# A nanobody against a Methanosphaera flavodoxin domain

The surface covered by this nanobody was a patch of two helices and their neighboring loops on a flavodoxin domain-containing protein from Methanosphaera. Every structure and binding effect I describe was computed, and none was tested experimentally.

Target sequence: MNIEIRYYTKSGHTQKLAKAIAEELNITAKTIDKPLEKDVDILFLGSSIYGNSIDPAITKFFNNINVNIGLIVNFSTAGSIESTYEQVKELAQLYNIPISSKEFHCPGEFVGMNTGRPNNNDIENIKKFTHNFI

Starting nanobody: QVQLVESGGALVQPGGSLRLSCAASGFTYRRHGNRWYRQAPGKEREWVAGINHFGDRYSYEDSVEGRFTISRDDARNTVYLQMNSLKPEDTAVYYCTKIVLSPDGRHVYTYWGQGTQVTVSS

Backbone model:
Amino acid sequence: MNIEIRYYTKSGHTQKLAKAIAEELNITAKTIDKPLEKDVDILFLGSSIYGNSIDPAITKFFNNINVNIGLIVNFSTAGSIESTYEQVKELAQLYNIPISSKEFHCPGEFVGMNTGRPNNNDIENIKKFTHNFI
Amino acid sequence: QVQLVESGGALVQPGGSLRLSCAASGFTYRRHGNRWYRQAPGKEREWVAGINHFGDRYSYEDSVEGRFTISRDDARNTVYLQMNSLKPEDTAVYYCTKIVLSPDGRHVYTYWGQGTQVTVSS
């Protein structure tokens, strides 16, 4: 089974989640600018939401996919309660890539909000979540 | 004005064949994917088949693989679903969708047709 992790973050909060998944699976998490070089059974894909539109970095990642992906599993952080799931799902559908209905989302610290998030409990929760797919 | 119109739904006997068409008009986006869904009475809508936006990757739900073929004709803006070896469990309203990416790459829009009824009855 080939499992890959890719994430995009401006503030580093989604990176904390990506590193937790990587630690649990004993693999390396990479930023989204690193292409997938071979077929992937499960891709954990992480991003943060900062508005109502898809970040072009995410769209560019999808446009450059030239391997088979068996399943995308979305994870995200945000200052609000919204996750990136719907945006990523629509892109996955456009590119005809399966996506899990189960996703992980937690708050990320943002100017006076969600202080200290993701915290140790969030890390424990995403590690538990990760086991649903192995 | 954006419009998807399905056609070709009919009553057929088990083992028969049908070809569904989905004609699109009013679209200016170049990047688009296509998917067929179906919904049987009392059941949730389910995905049936898909084509990616390049038109070079096809996928099918397990129960229809080998029997159904999705294809598209970009010159006619039409997507097809060829359904062979039809079974009573294929009875459903079939919906086509078109998924488009905005020119700036920041928005995805999904458009649905009105549906066409397929009935497979012994």

Numbering runs sequentially along each chain, with no antibody scheme, and residues are the nanobody's unless I assign them to the target. Each trial was made from, and compared with, the current lead.

## 1. Position 54

The first substitution was F to R at position 54 in CDR2, where phenylalanine grazed target N63. With this change, predicted affinity rose sharply, and the variant became the current lead. R54 only brushed target I65, while R31 gained a hydrogen bond to target N63 and H53 lost its packing on target L94. Arginine may have suited this polar edge, though the contacts hardly explained so large a gain.

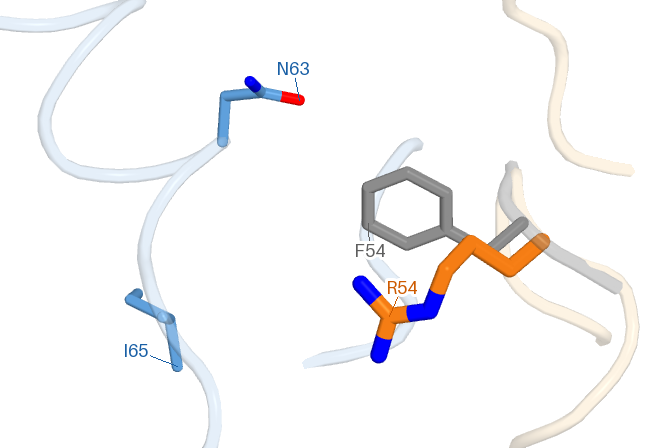
F to R at position 54 near target N63 and I65, with the old side chain gray, the new one orange and target residues blue. Dashes in these pictures mark polar contacts in a single prediction; the description keeps to bonds found in a majority of the models.

## 2. Positions 57 and 106

Next came R to S at position 57 in CDR2 and R to Y at position 106 in CDR3. The arginines' backbones hydrogen-bonded to target N96 and I54 respectively, and R106 rested on target P56. According to the model, the pair decreased binding, so it was dropped. Those contacts survived and others appeared, including a bond from S57 to target N96, but G50 lost its own bond there. Neither substitution could be blamed alone.

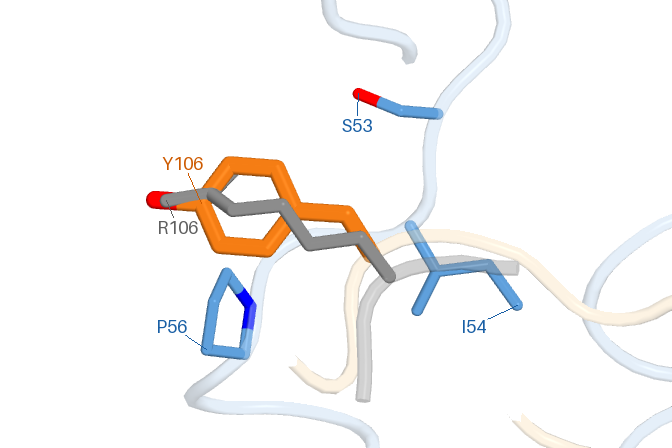
R to Y at position 106, with target S53, I54 and P56.

## 3. Position 32

In CDR1, H to S at position 32 replaced a histidine that skimmed target L94. My reading of the prediction was that binding hardly changed, and histidine stayed. Serine made equally faint contact, suggesting that neither side chain contributed much.

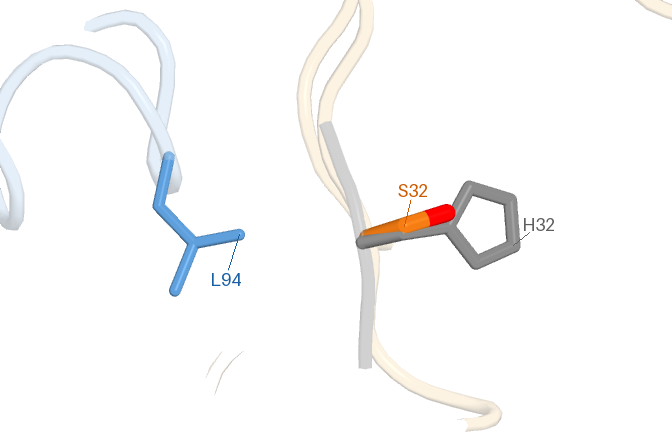
H to S at position 32, beside target L94.

## 4. Position 99

I to D at position 99 altered a CDR3 residue packed against target Q93 and L94. With aspartate, the complex was expected to be far less stable, and isoleucine remained. The variant could not be placed reliably, plausibly because burying a charge against leucine is costly.

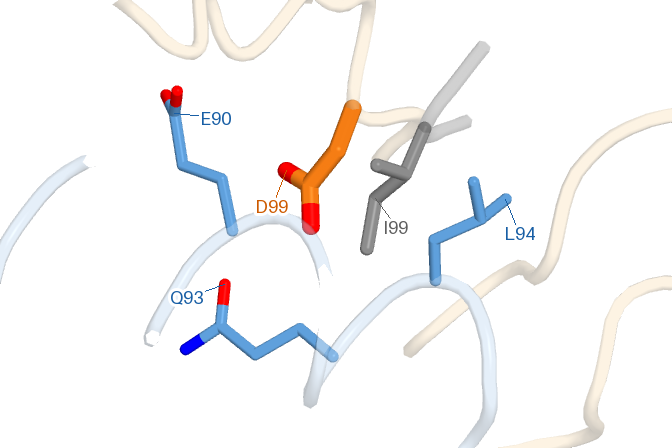
I to D at position 99, overlaid on the earlier pose with target E90, Q93 and L94.

## 5. Position 59

S to H at position 59 in CDR2 replaced a serine hydrogen-bonded to target N96. What this did to predicted binding was weaken it, so serine stayed. Histidine bonded to target N96 and packed against it and target P98, while N52 lost its packing on that asparagine. Perhaps the ring crowded a site that serine already fitted.

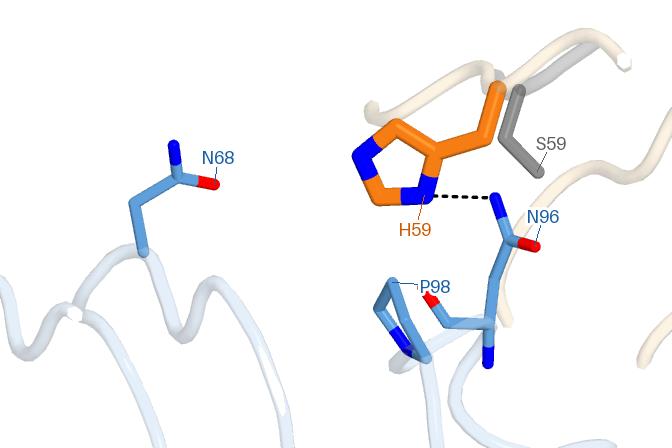
S to H at position 59, with target N68, N96 and P98.

## 6. Positions 101 and 110

Two CDR3 substitutions came together, L to F at position 101 and T to G at position 110. Leucine lay against target T59 and L94, and threonine just reached target E90. With both changed, predicted affinity fell steeply, and neither was kept. No dependable pose emerged. The larger ring might have clashed, or glycine might have loosened the loop.

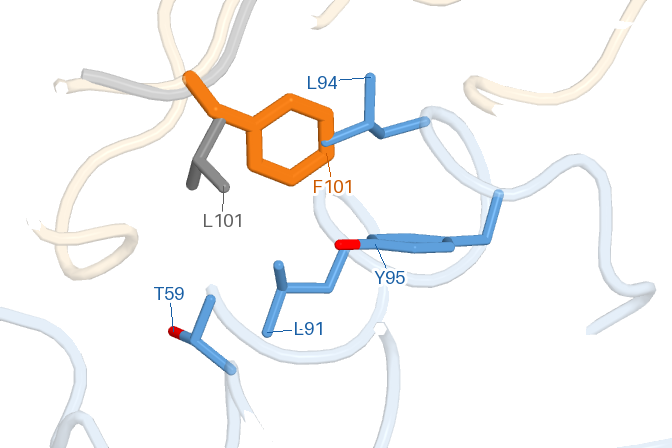
L to F at position 101, overlaid on the earlier pose with target T59, L91, L94 and Y95.

## 7. Position 53

Back in CDR2, H to P at position 53 replaced a histidine that leaned on target Y95 and shared a backbone hydrogen bond with target L94. According to the model, binding increased, and this became the current lead. Proline, which has no backbone NH, lacked that bond but packed against both residues. Its rigid ring may have held the loop in a favorable shape.

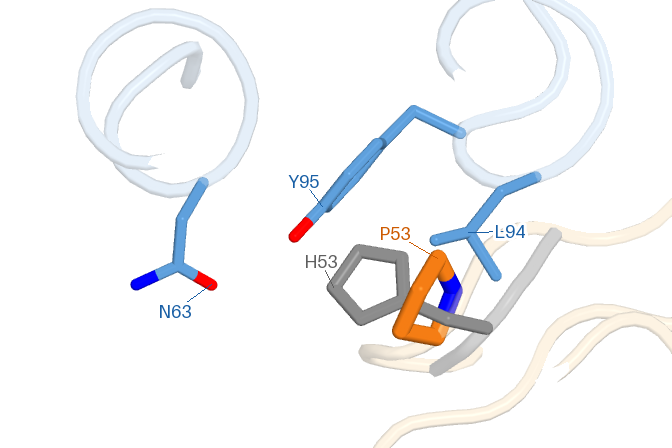
H to P at position 53, with target N63, L94 and Y95.

## 8. Positions 31 and 58

This trial paired R to I at position 31 in CDR1 with Y to I at position 58 in CDR2. Arginine rested on target Y95, and tyrosine grazed target N96. My reading of the prediction was that binding strengthened, and both were carried forward. I31 lightly touched target N63, L94 and Y95, as I58 did target N96. Meanwhile, R35 gained a hydrogen bond to target N96, and R57 settled against target I97. The benefit may thus have been indirect, and neither substitution could claim it alone.

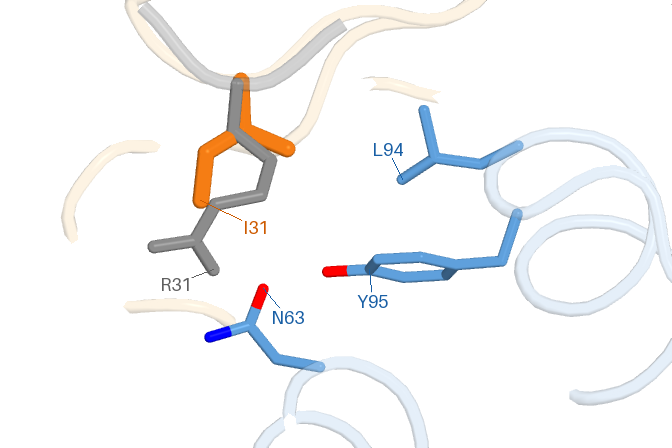
R to I at position 31, with target N63, L94 and Y95.

## 9. Position 99

I to L at position 99 changed the isoleucine lying against target Q93 and L94. With leucine, the complex was expected to be about as stable as before, and isoleucine stayed. Leucine kept both contacts. Set beside aspartate, this suggested that hydrophobic character mattered more than branching.

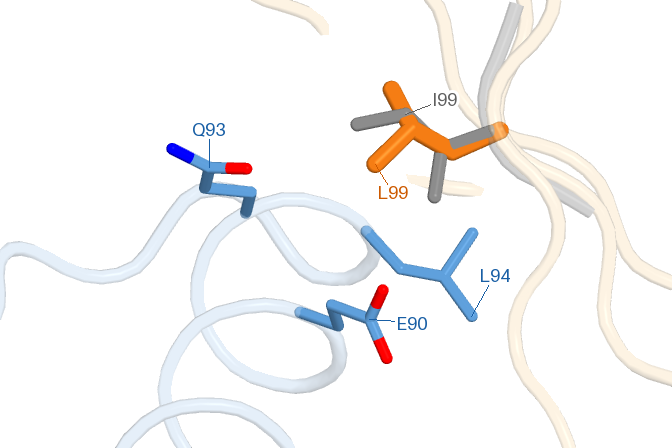
I to L at position 99, with target E90, Q93 and L94.

## 10. Position 33

G to F at position 33 replaced a CDR1 glycine in glancing contact with target L94. What this did to predicted binding was weaken it greatly, and glycine remained. The model found no convincing pose, probably because the ring had too little room.

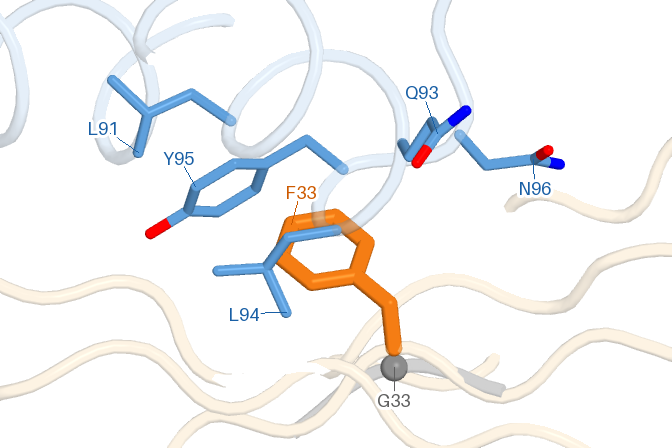
G to F at position 33, overlaid on the earlier pose with target Q93, L94 and Y95.

## 11. Position 104

D to S at position 104 in CDR3 removed a charge that scarcely reached target P56. With this change, predicted affinity stayed roughly level, and the current lead stood. Serine's contact was just as marginal, as one might expect at the interface rim.

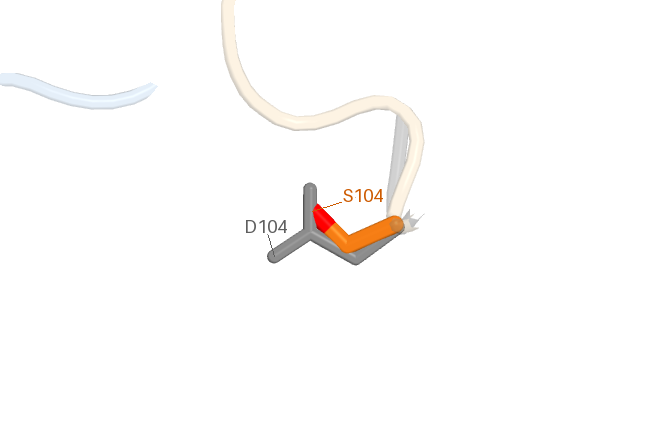
D to S at position 104, with no target residue near enough to draw.

## 12. Position 108

V to M at position 108 lengthened a CDR3 side chain seated against target E90 and L91. According to the model, binding decreased, so valine stayed. Methionine kept those contacts and added target I54 and L94. The contacts did not explain the loss, though immobilizing a flexible chain may have carried a cost.

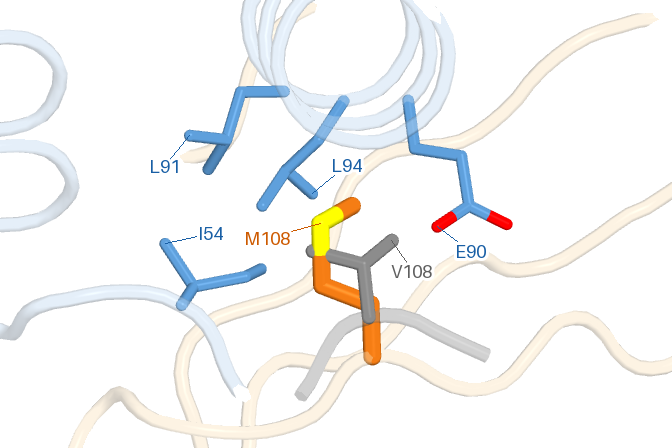
V to M at position 108, with target I54, E90, L91 and L94.

## 13. Position 57

R to M at position 57 replaced an arginine that now hydrogen-bonded to the backbone of target V67 and Y95, lay against target I97, and bonded through its own backbone to target N96. My reading of the prediction was that binding was essentially unchanged, and arginine remained. Methionine kept that last bond and packed against target N66 and V67, perhaps offsetting the lost polar contacts.

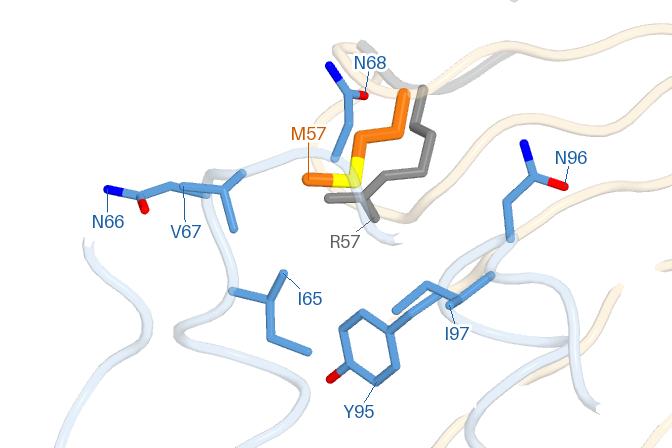
R to M at position 57, with target N66, V67, Y95, N96 and I97.

## 14. Positions 54 and 57

R to W at position 54 came with R to E at position 57. R54 hydrogen-bonded to the target backbone at I65, and R57 did so at V67 and Y95. With both replaced, the complex was expected to be much less stable, and the pair was dropped. No reliable pose emerged. Glutamate may have been repelled by backbone carbonyls, or tryptophan may have been too bulky.

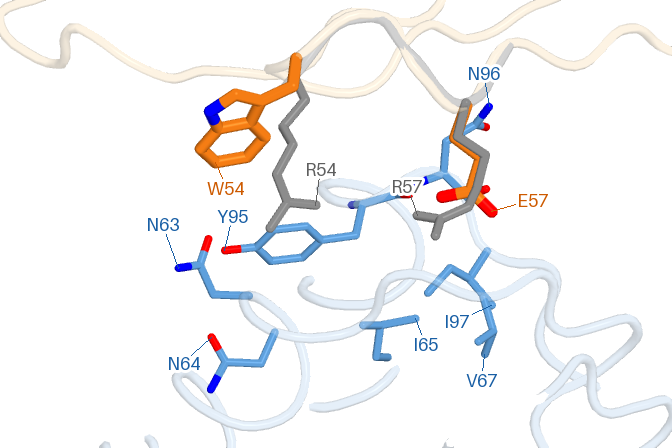
R to W at position 54 and R to E at position 57, overlaid on the earlier pose with target I65, V67 and Y95.

## 15. Position 53

P to I at position 53 replaced the proline resting on target L94 and Y95. What this did to predicted binding was weaken it severely, so proline stayed. Isoleucine touched the same residues, and V108 gained packing on target I54. Since both histidine and isoleucine trailed proline, loop shape seemed a likelier explanation than hydrophobic contact alone.

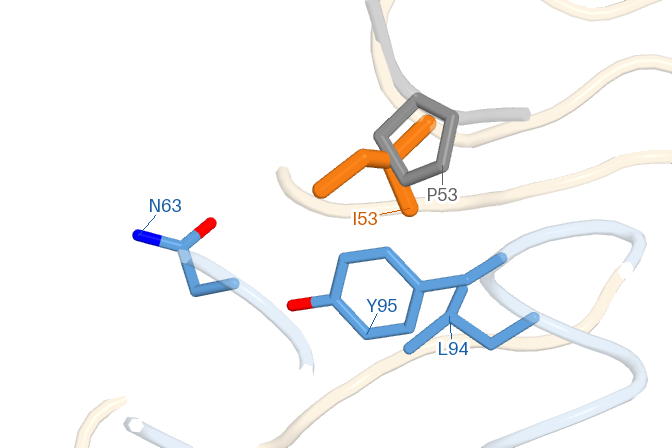
P to I at position 53, with target N63, L94 and Y95.

## What the predictions favored

The best design came from trial 8 and was predicted to bind far better than the start. It carried I31, P53, R54 and I58.

Final nanobody: QVQLVESGGALVQPGGSLRLSCAASGFTYRIHGNRWYRQAPGKEREWVAGINPRGDRISYEDSVEGRFTISRDDARNTVYLQMNSLKPEDTAVYYCTKIVLSPDGRHVYTYWGQGTQVTVSS

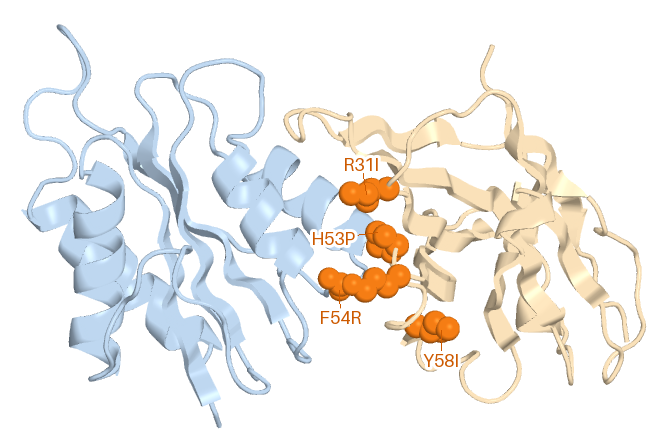
The final complex, with the target pale blue, the nanobody pale orange and side chains that differ from the start as orange spheres.

On the helices, the predictions favored modestly sized nonpolar side chains: proline at 53 against target L94 and Y95, isoleucine or leucine at 99 against target Q93 and L94, and valine at 108 against target E90 and L91. CDR3 also held target T59 through L101 and the G105 backbone, and target I54 through the R106 backbone.

Along the loops, they favored hydrogen bonding, with R35, a small serine at 59, and the G50 and R57 backbones all engaging target N96. Arginines at 54 and 57 reached the target backbone, although methionine served about equally at 57.

They disfavored aspartate at 99, replacing proline at 53, and extra bulk at 33, 59 or 108. The combinations S57 with Y106, F101 with G110, and W54 with E57 also fared worse, though they were judged only as pairs. On this surface, more contacts did not reliably mean stronger predicted binding.